The target was an HPr family phosphocarrier protein from Lentisphaerota.

Target sequence: MASKTVTIQNPHGIHVRPAMLIVKATQGYSGTITVCRPGETEINLNSALALMALALRLGDTVTVCVNGPDEKQKCNEISELIASKFDFPDT

Starting binder: MREEIKRLFREIKEVLKEIKEKDPSIEEEDIEAVEKQMEYYFNGEFGDDEKAIERLRVLLDYLREFLEEMQ

The two are predicted to dock like this:
């Protein structure tokens, strides 16, 4: 098992678009990827709805857990994505 | 505070029903995962109704956005 705790940096949190992008990044991985806030219930990162249910906002922390092939690399990849800034100003 | 939580539950469940109706490919277990998290906020926020309300309001906002993008 590999795990990493990250802080949400996206100004509008993990809303629909970020959630869908994160779940897409988990597709095709043969292992298990879960997330939770510290002390809270883990959810499987295979559902944008379940991810949005965590109600993650700017400044929230979440722990990513990966079990499977190349779990350290995959954990780092997903953690970096979760902590990225998805939103861009309208043009 | 408890009445606001009950109202938010009702609104969130209504939006979830509409989302499932518009995209039948959404699995029931995904809907159940959202409902399970809602119960966690309600039951797992020992004496902290304000925190539960905050999380439920964020969830409702995200789900309404999801529904809007489906239209």
């Amino acid at each position: 098992m590999a795990s990493k705790t990250v802080t949400i940096q996206n100004p509008h949190g993990i809303h629909v678009r970020p959630a869908m992008l994160i779940v897409k990044a988990t597709q095709g991985y043969s292992g298990t990827i879960t997330v939770c806030r510290p002390g809270e219930t883990e959810i499987n990162l295979n559902s944008a709805l379940a991810l949005m249910a965590l109600a993650l906002r700017l400044g929230d922390t979440v722990t990513v857990c990966v079990n499977g092939p190349d779990e350290k690399q995959k954990c780092n990849e997903i953690s970096e994505l979760i902590a990225s800034k998805f939103d861009f100003p309208d043009t | 505070m408890r009445e606001e939580i009950k109202r938010l539950f009702r609104e969130i469940k209504e939006v979830l029903k509409e989302i499932k109706e518009k995209d039948p490919s959404i699995e029931e277990e995904d809907i159940e995962a959202v409902e399970k998290q809602m119960e966690y906020y309600f039951n797992g926020e020992f004496g902290d109704d304000e925190k539960a309300i905050e999380r439920l309001r964020v969830l409702l906002d995200y789900l309404r956005e999801f529904l809007e993008e489906m239209q």

Every structure and every effect on binding described here was computed rather than measured.

The first mutant combined the loop mutations E45G and F46R. Binder E45 had sat near the target's E40, while F46 had no lasting contact. Against the starting design, the predicted advantage went to the mutant, which became the incumbent. Neither new residue engaged the target, but binder R55 gained a salt bridge to target E40, giving up its bonds to target D60 and A55. Relief of repulsion between the glutamates probably helped.

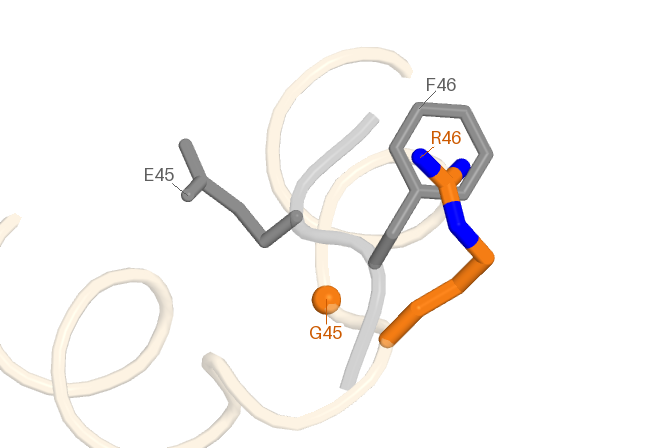
The binder's E45G and F46R, with old side chains gray, new ones orange, and no target residue (blue in the close-ups) near enough to draw. In every panel, a dashed line is a polar contact in that particular model; the text goes by what most predictions agree on, which may be fewer bonds.

Next came V58I and Y62R. V58 had rested on target A55 and R57. Y62 had hydrogen-bonded to the target backbone at H12, I14 and L56, and lain against I14, H15, M52 and A55. The mutant brought a large predicted loss of affinity. I58 kept valine's contacts and R62 the hydrogen bonds, but arginine nestled only against H15, suggesting a poor substitute for the ring.

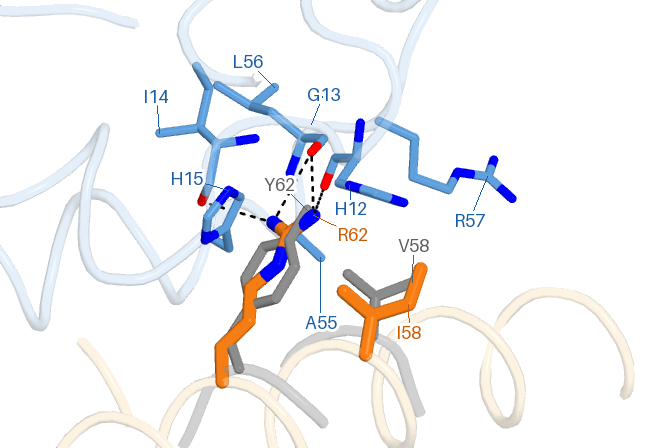
Y62R and V58I, with target H12 to H15 and A55 to R57.

R55L was then paired with Y62R. Binder R55 had bridged to target E40 and leaned on target A55 and the like-charged R37. The pair was expected to lower affinity. L55 touched only A55, and R62 lost the side-chain contacts with I14 and M52. Either the missing salt bridge or the missing ring could have been responsible.

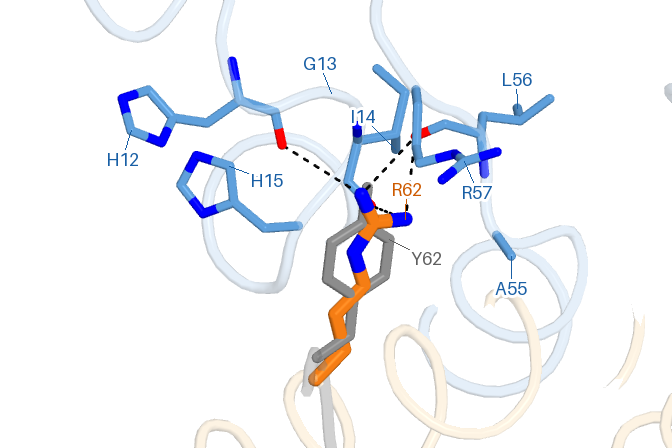
Y62R, with target H12 to H15 and A55 to R57.

Another mutant joined Y62R to Q37R, whose glutamine had touched target A53. Against the incumbent, it was predicted to be a poorer binder. The binder's new R37 reached target E40 with a salt bridge and the T41 backbone with a hydrogen bond, and R62 kept most of tyrosine's contacts. These contacts did not explain the loss, though Y62R was again a suspect.

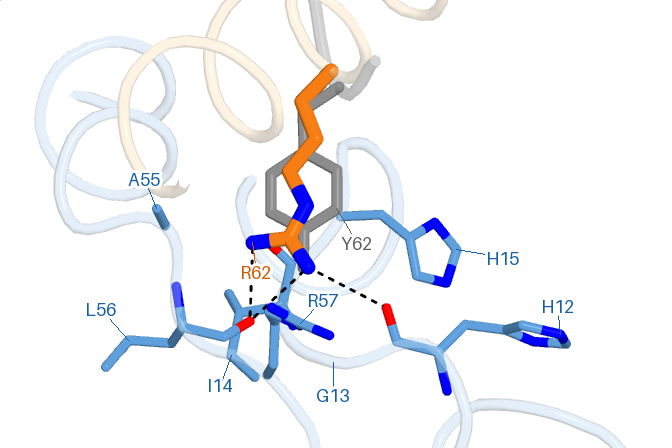
Y62R, with target H12 to H15 and A55 to R57.

Q37D and Y62F altered the same positions, beside target A53 and the H12 to H15 loop. Predicted affinity was severely compromised. F62 preserved the ring's contacts but, lacking a hydroxyl, lost the backbone hydrogen bonds. D37 made no stable contact, and binder I26, Y40 and Y41 also lost interactions. Both the missing hydroxyl and an acid near target E40 were plausible causes.

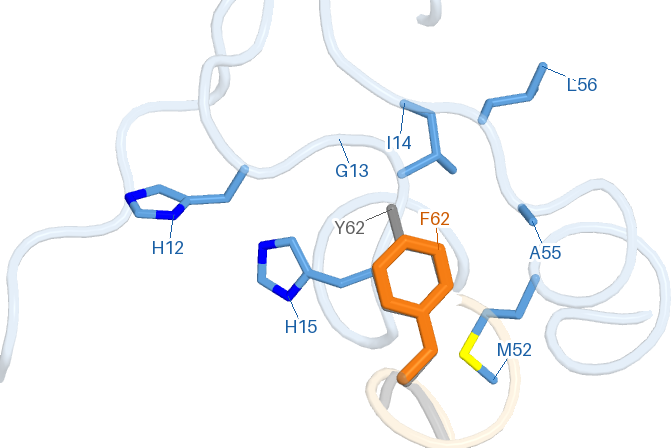
Y62F, with target H12 to H15, M52, A55 and L56.

D30E and E69Q followed. D30 had hydrogen-bonded to target S47, and E69 had formed a salt bridge with target R17. Against the incumbent, the prediction was roughly a tie, and the incumbent stayed. E30 kept the bond to S47, while Q69 only grazed V16 and R17, so that salt bridge appeared dispensable.

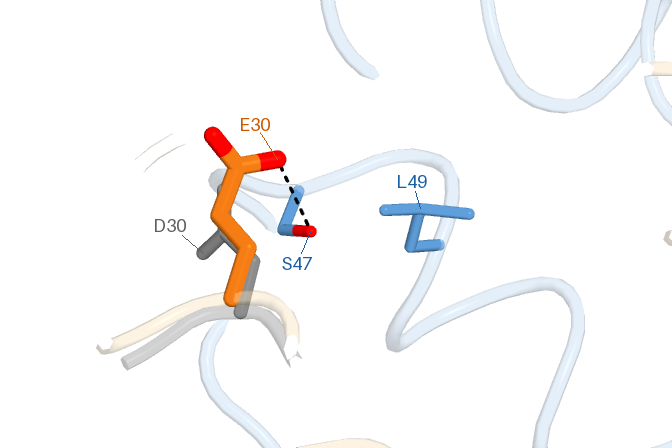
D30E, with target S47 and L49.

Y40Q and L59W replaced a tyrosine lying against target E40 and a leucine touching target M52 and A53. The result was a predicted loss of affinity. Q40 left the interface, W59 touched only A53, and binder V34, Q37 and Y41 all lost contacts with that alanine. The bulky tryptophan may have pushed its neighbors away.

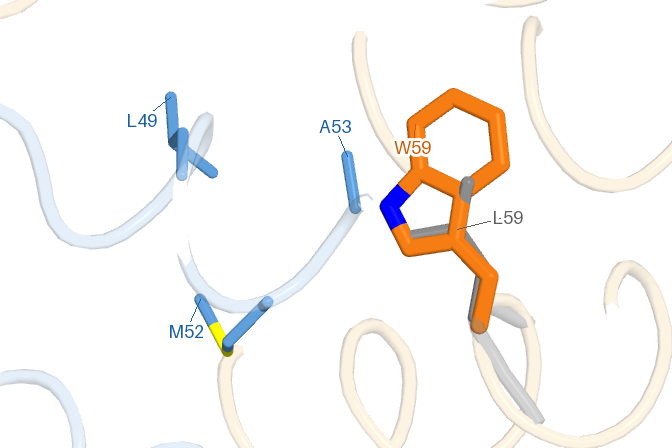
L59W, with target L49, M52 and A53.

R55Y came with F66V. Binder R55 had held target E40, and F66 had covered target V16, M20, L49 and M52. These mutations were expected to weaken binding. Y55 hydrogen-bonded to target R37 but could not replace the salt bridge, and the short V66 reached only V16 and M52. Either change could have been costly.

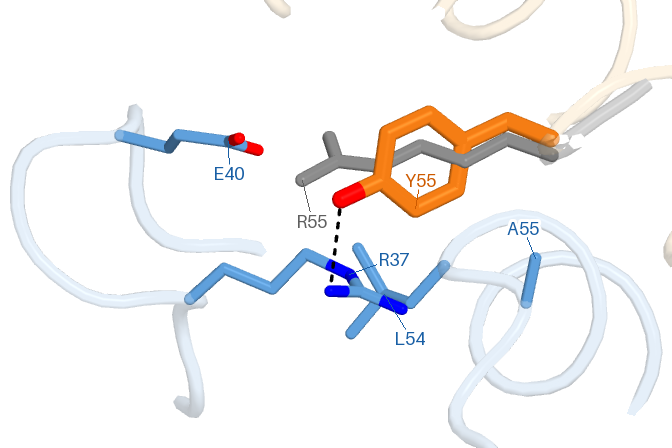
R55Y, with target R37, E40, L54 and A55.

In the A33S and Y41K mutant, the old alanine had merely brushed target A50, whereas the tyrosine had hydrogen-bonded to the target backbone at A53 and L54. The prediction was for a poorer binder than the incumbent. S33 made no persistent contact and K41 hardly reached A53, so losing tyrosine's hydrogen bonds seemed the likelier cause.

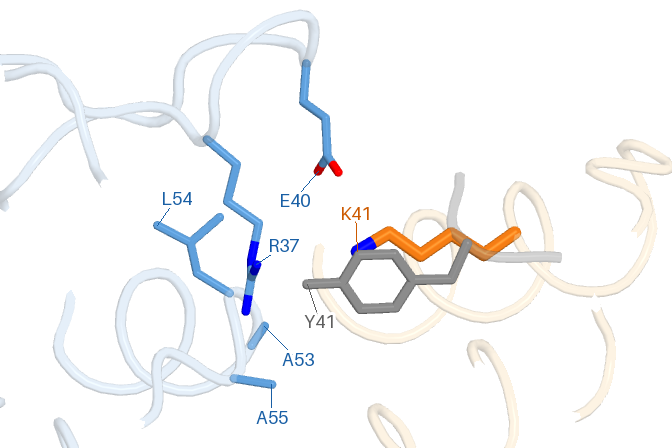
Y41K, with target R37, E40 and A53 to A55.

Q37R returned alongside L59I. Both old residues had touched target A53, and L59 also M52. Predicted affinity improved, and this became the incumbent. Binder R37 bridged to target E40, bonded to the T41 backbone and lay across A53 and L54, while I59 kept only A53. Arginine's reach toward the acidic loop probably drove the gain, which suggested that Y62R had masked its benefit earlier.

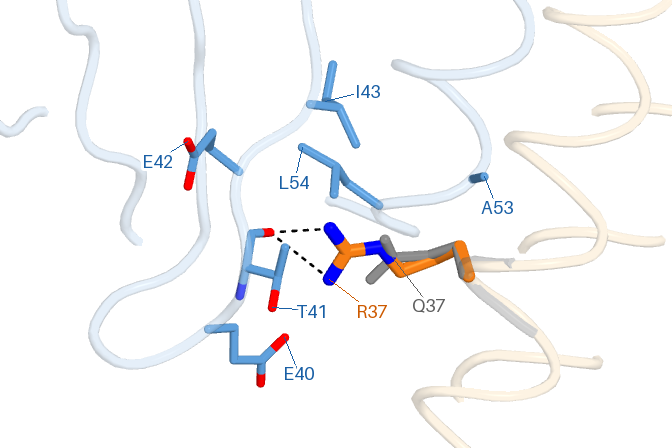
Q37R, with target E40 to I43, A53 and L54.

Y41H and Y62R then replaced the tyrosines bonded to the target backbone around A53 and I14, respectively. The predicted advantage lay heavily with the incumbent. The shorter H41 held A53 but lost L54, while R62 reproduced tyrosine's contacts. The contacts hardly explained so large a drop; perhaps a flexible, charged side chain filled the site at 62 less well than a rigid ring.

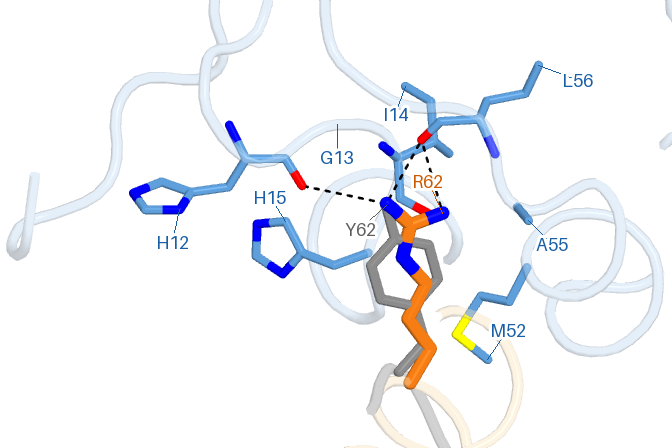
Y62R, with target H12 to H15, M52, A55 and L56.

R37L and L63F changed the binder arginine that held target E40 and T41, and a leucine that skimmed target L49 and M52. The prediction was near parity, so the incumbent remained. L37 settled against target I43, A53 and L54, and F63 against L49 and M52. Added hydrophobic contact may have offset the lost polar bonds.

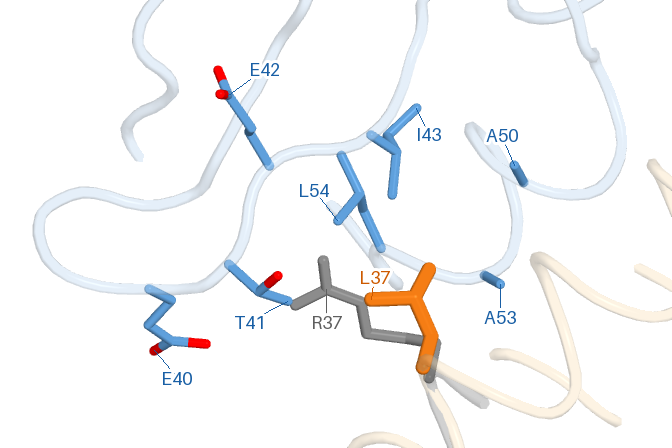
R37L, with target E40 to I43, A50, A53 and L54.

R37E and Y40M replaced binder residues that had both engaged target E40 and T41. They were expected to lower affinity sharply. E37 put a negative charge beside target E40, and M40 found no lasting partner. Repulsion probably compounded the loss of grip on this loop.

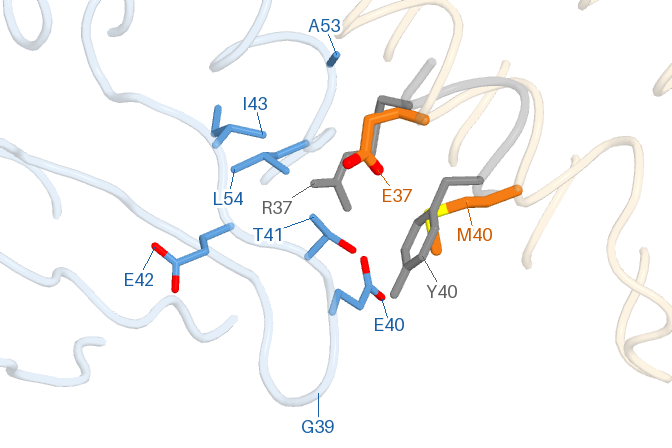
R37E and Y40M, with target G39 to I43, A53 and L54.

L16W was combined with R55K. L16 had barely reached target L49, and R55 had bridged to target E40. This was predicted to make a much poorer binder. W16 gained contact with L49, but K55 lost the bridge while staying near the target's positive R37. The binder's R37 and Y40 also lost contacts with target T41. Charge alone seemed insufficient at 55, although tryptophan's bulk may have contributed.

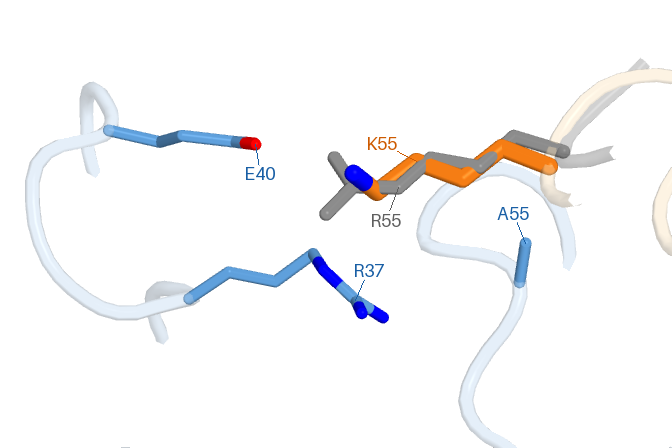
R55K, with target R37, E40 and A55.

D30E reappeared with F66M. D30 had bonded to target S47, and F66 had spanned target V16, M20, L49 and M52. Predicted affinity was improved, and the mutant became the incumbent. E30 kept S47, M66 touched just V16 and L49, and binder E54 gained contact with target R57. The contacts gave no clear explanation, though methionine, flexible yet longer than valine, may have fitted this hydrophobic patch more comfortably.

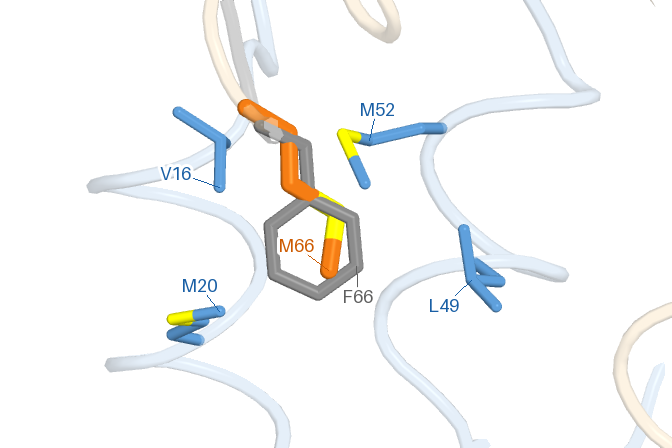
F66M, with target V16, M20, L49 and M52.

G47Y and Y62R changed a loop glycine with no stable contact and the tyrosine lodged between target I14, H15 and M52. The predicted advantage went to the incumbent. Y47 hydrogen-bonded to target E40, but R62 lost M52, and binder E65 no longer rested on H15. Losing the ring probably outweighed the new bond.

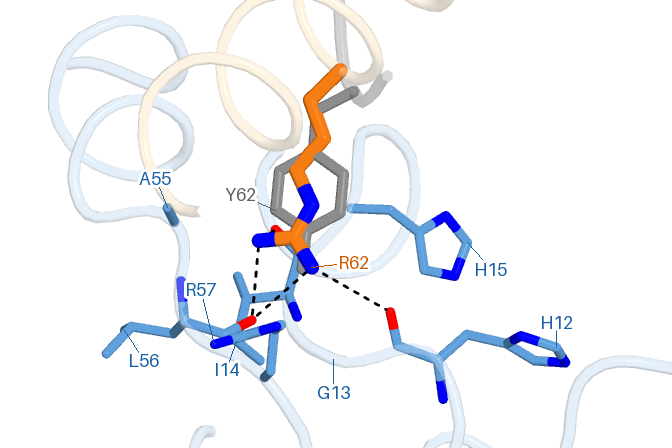
Y62R, with target H12 to H15 and A55 to R57.

The best design carried D30E, Q37R, E45G, F46R, L59I and F66M. It was predicted to bind far better than the start, with a confidently modelled interface.

Final binder: MREEIKRLFREIKEVLKEIKEKDPSIEEEEIEAVEKRMEYYFNGGRGDDEKAIERLRVILDYLREMLEEMQ

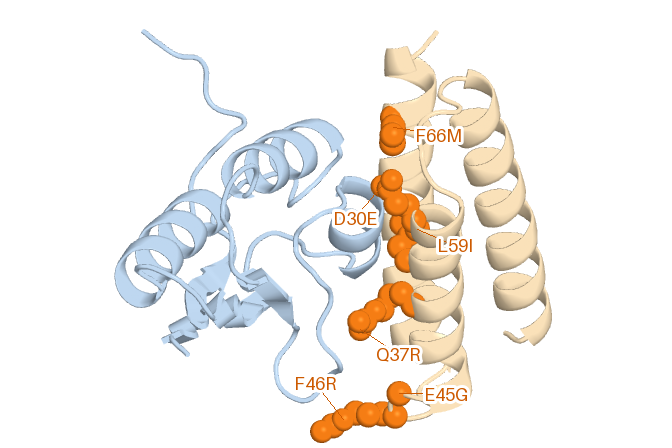
The final complex, with the target pale blue, the binder pale orange, and side chains that differ from the start as orange spheres.

Mutations always came in pairs, so each position's role was inferred. The predictions favored tyrosines at binder 41 and 62, joining a ring to hydrogen bonds with the target backbone. Around the target's E40 and T41, they favored arginine at binder 55, tyrosine at 40, and arginine at 37, where leucine was tolerated alongside L63F. The hydrophobic surface from target V16 across L49 to A55 suited moderately sized nonpolar residues: the binder's I26, V34, V58, I59 and M66. At the edges, binder E30, E54 and E65 paired with target S47, R57 and H15. The changes to avoid, by these predictions, were acids near target E40, replacement of the interface tyrosines or binder R55, and probably tryptophan at 59 or valine at 66.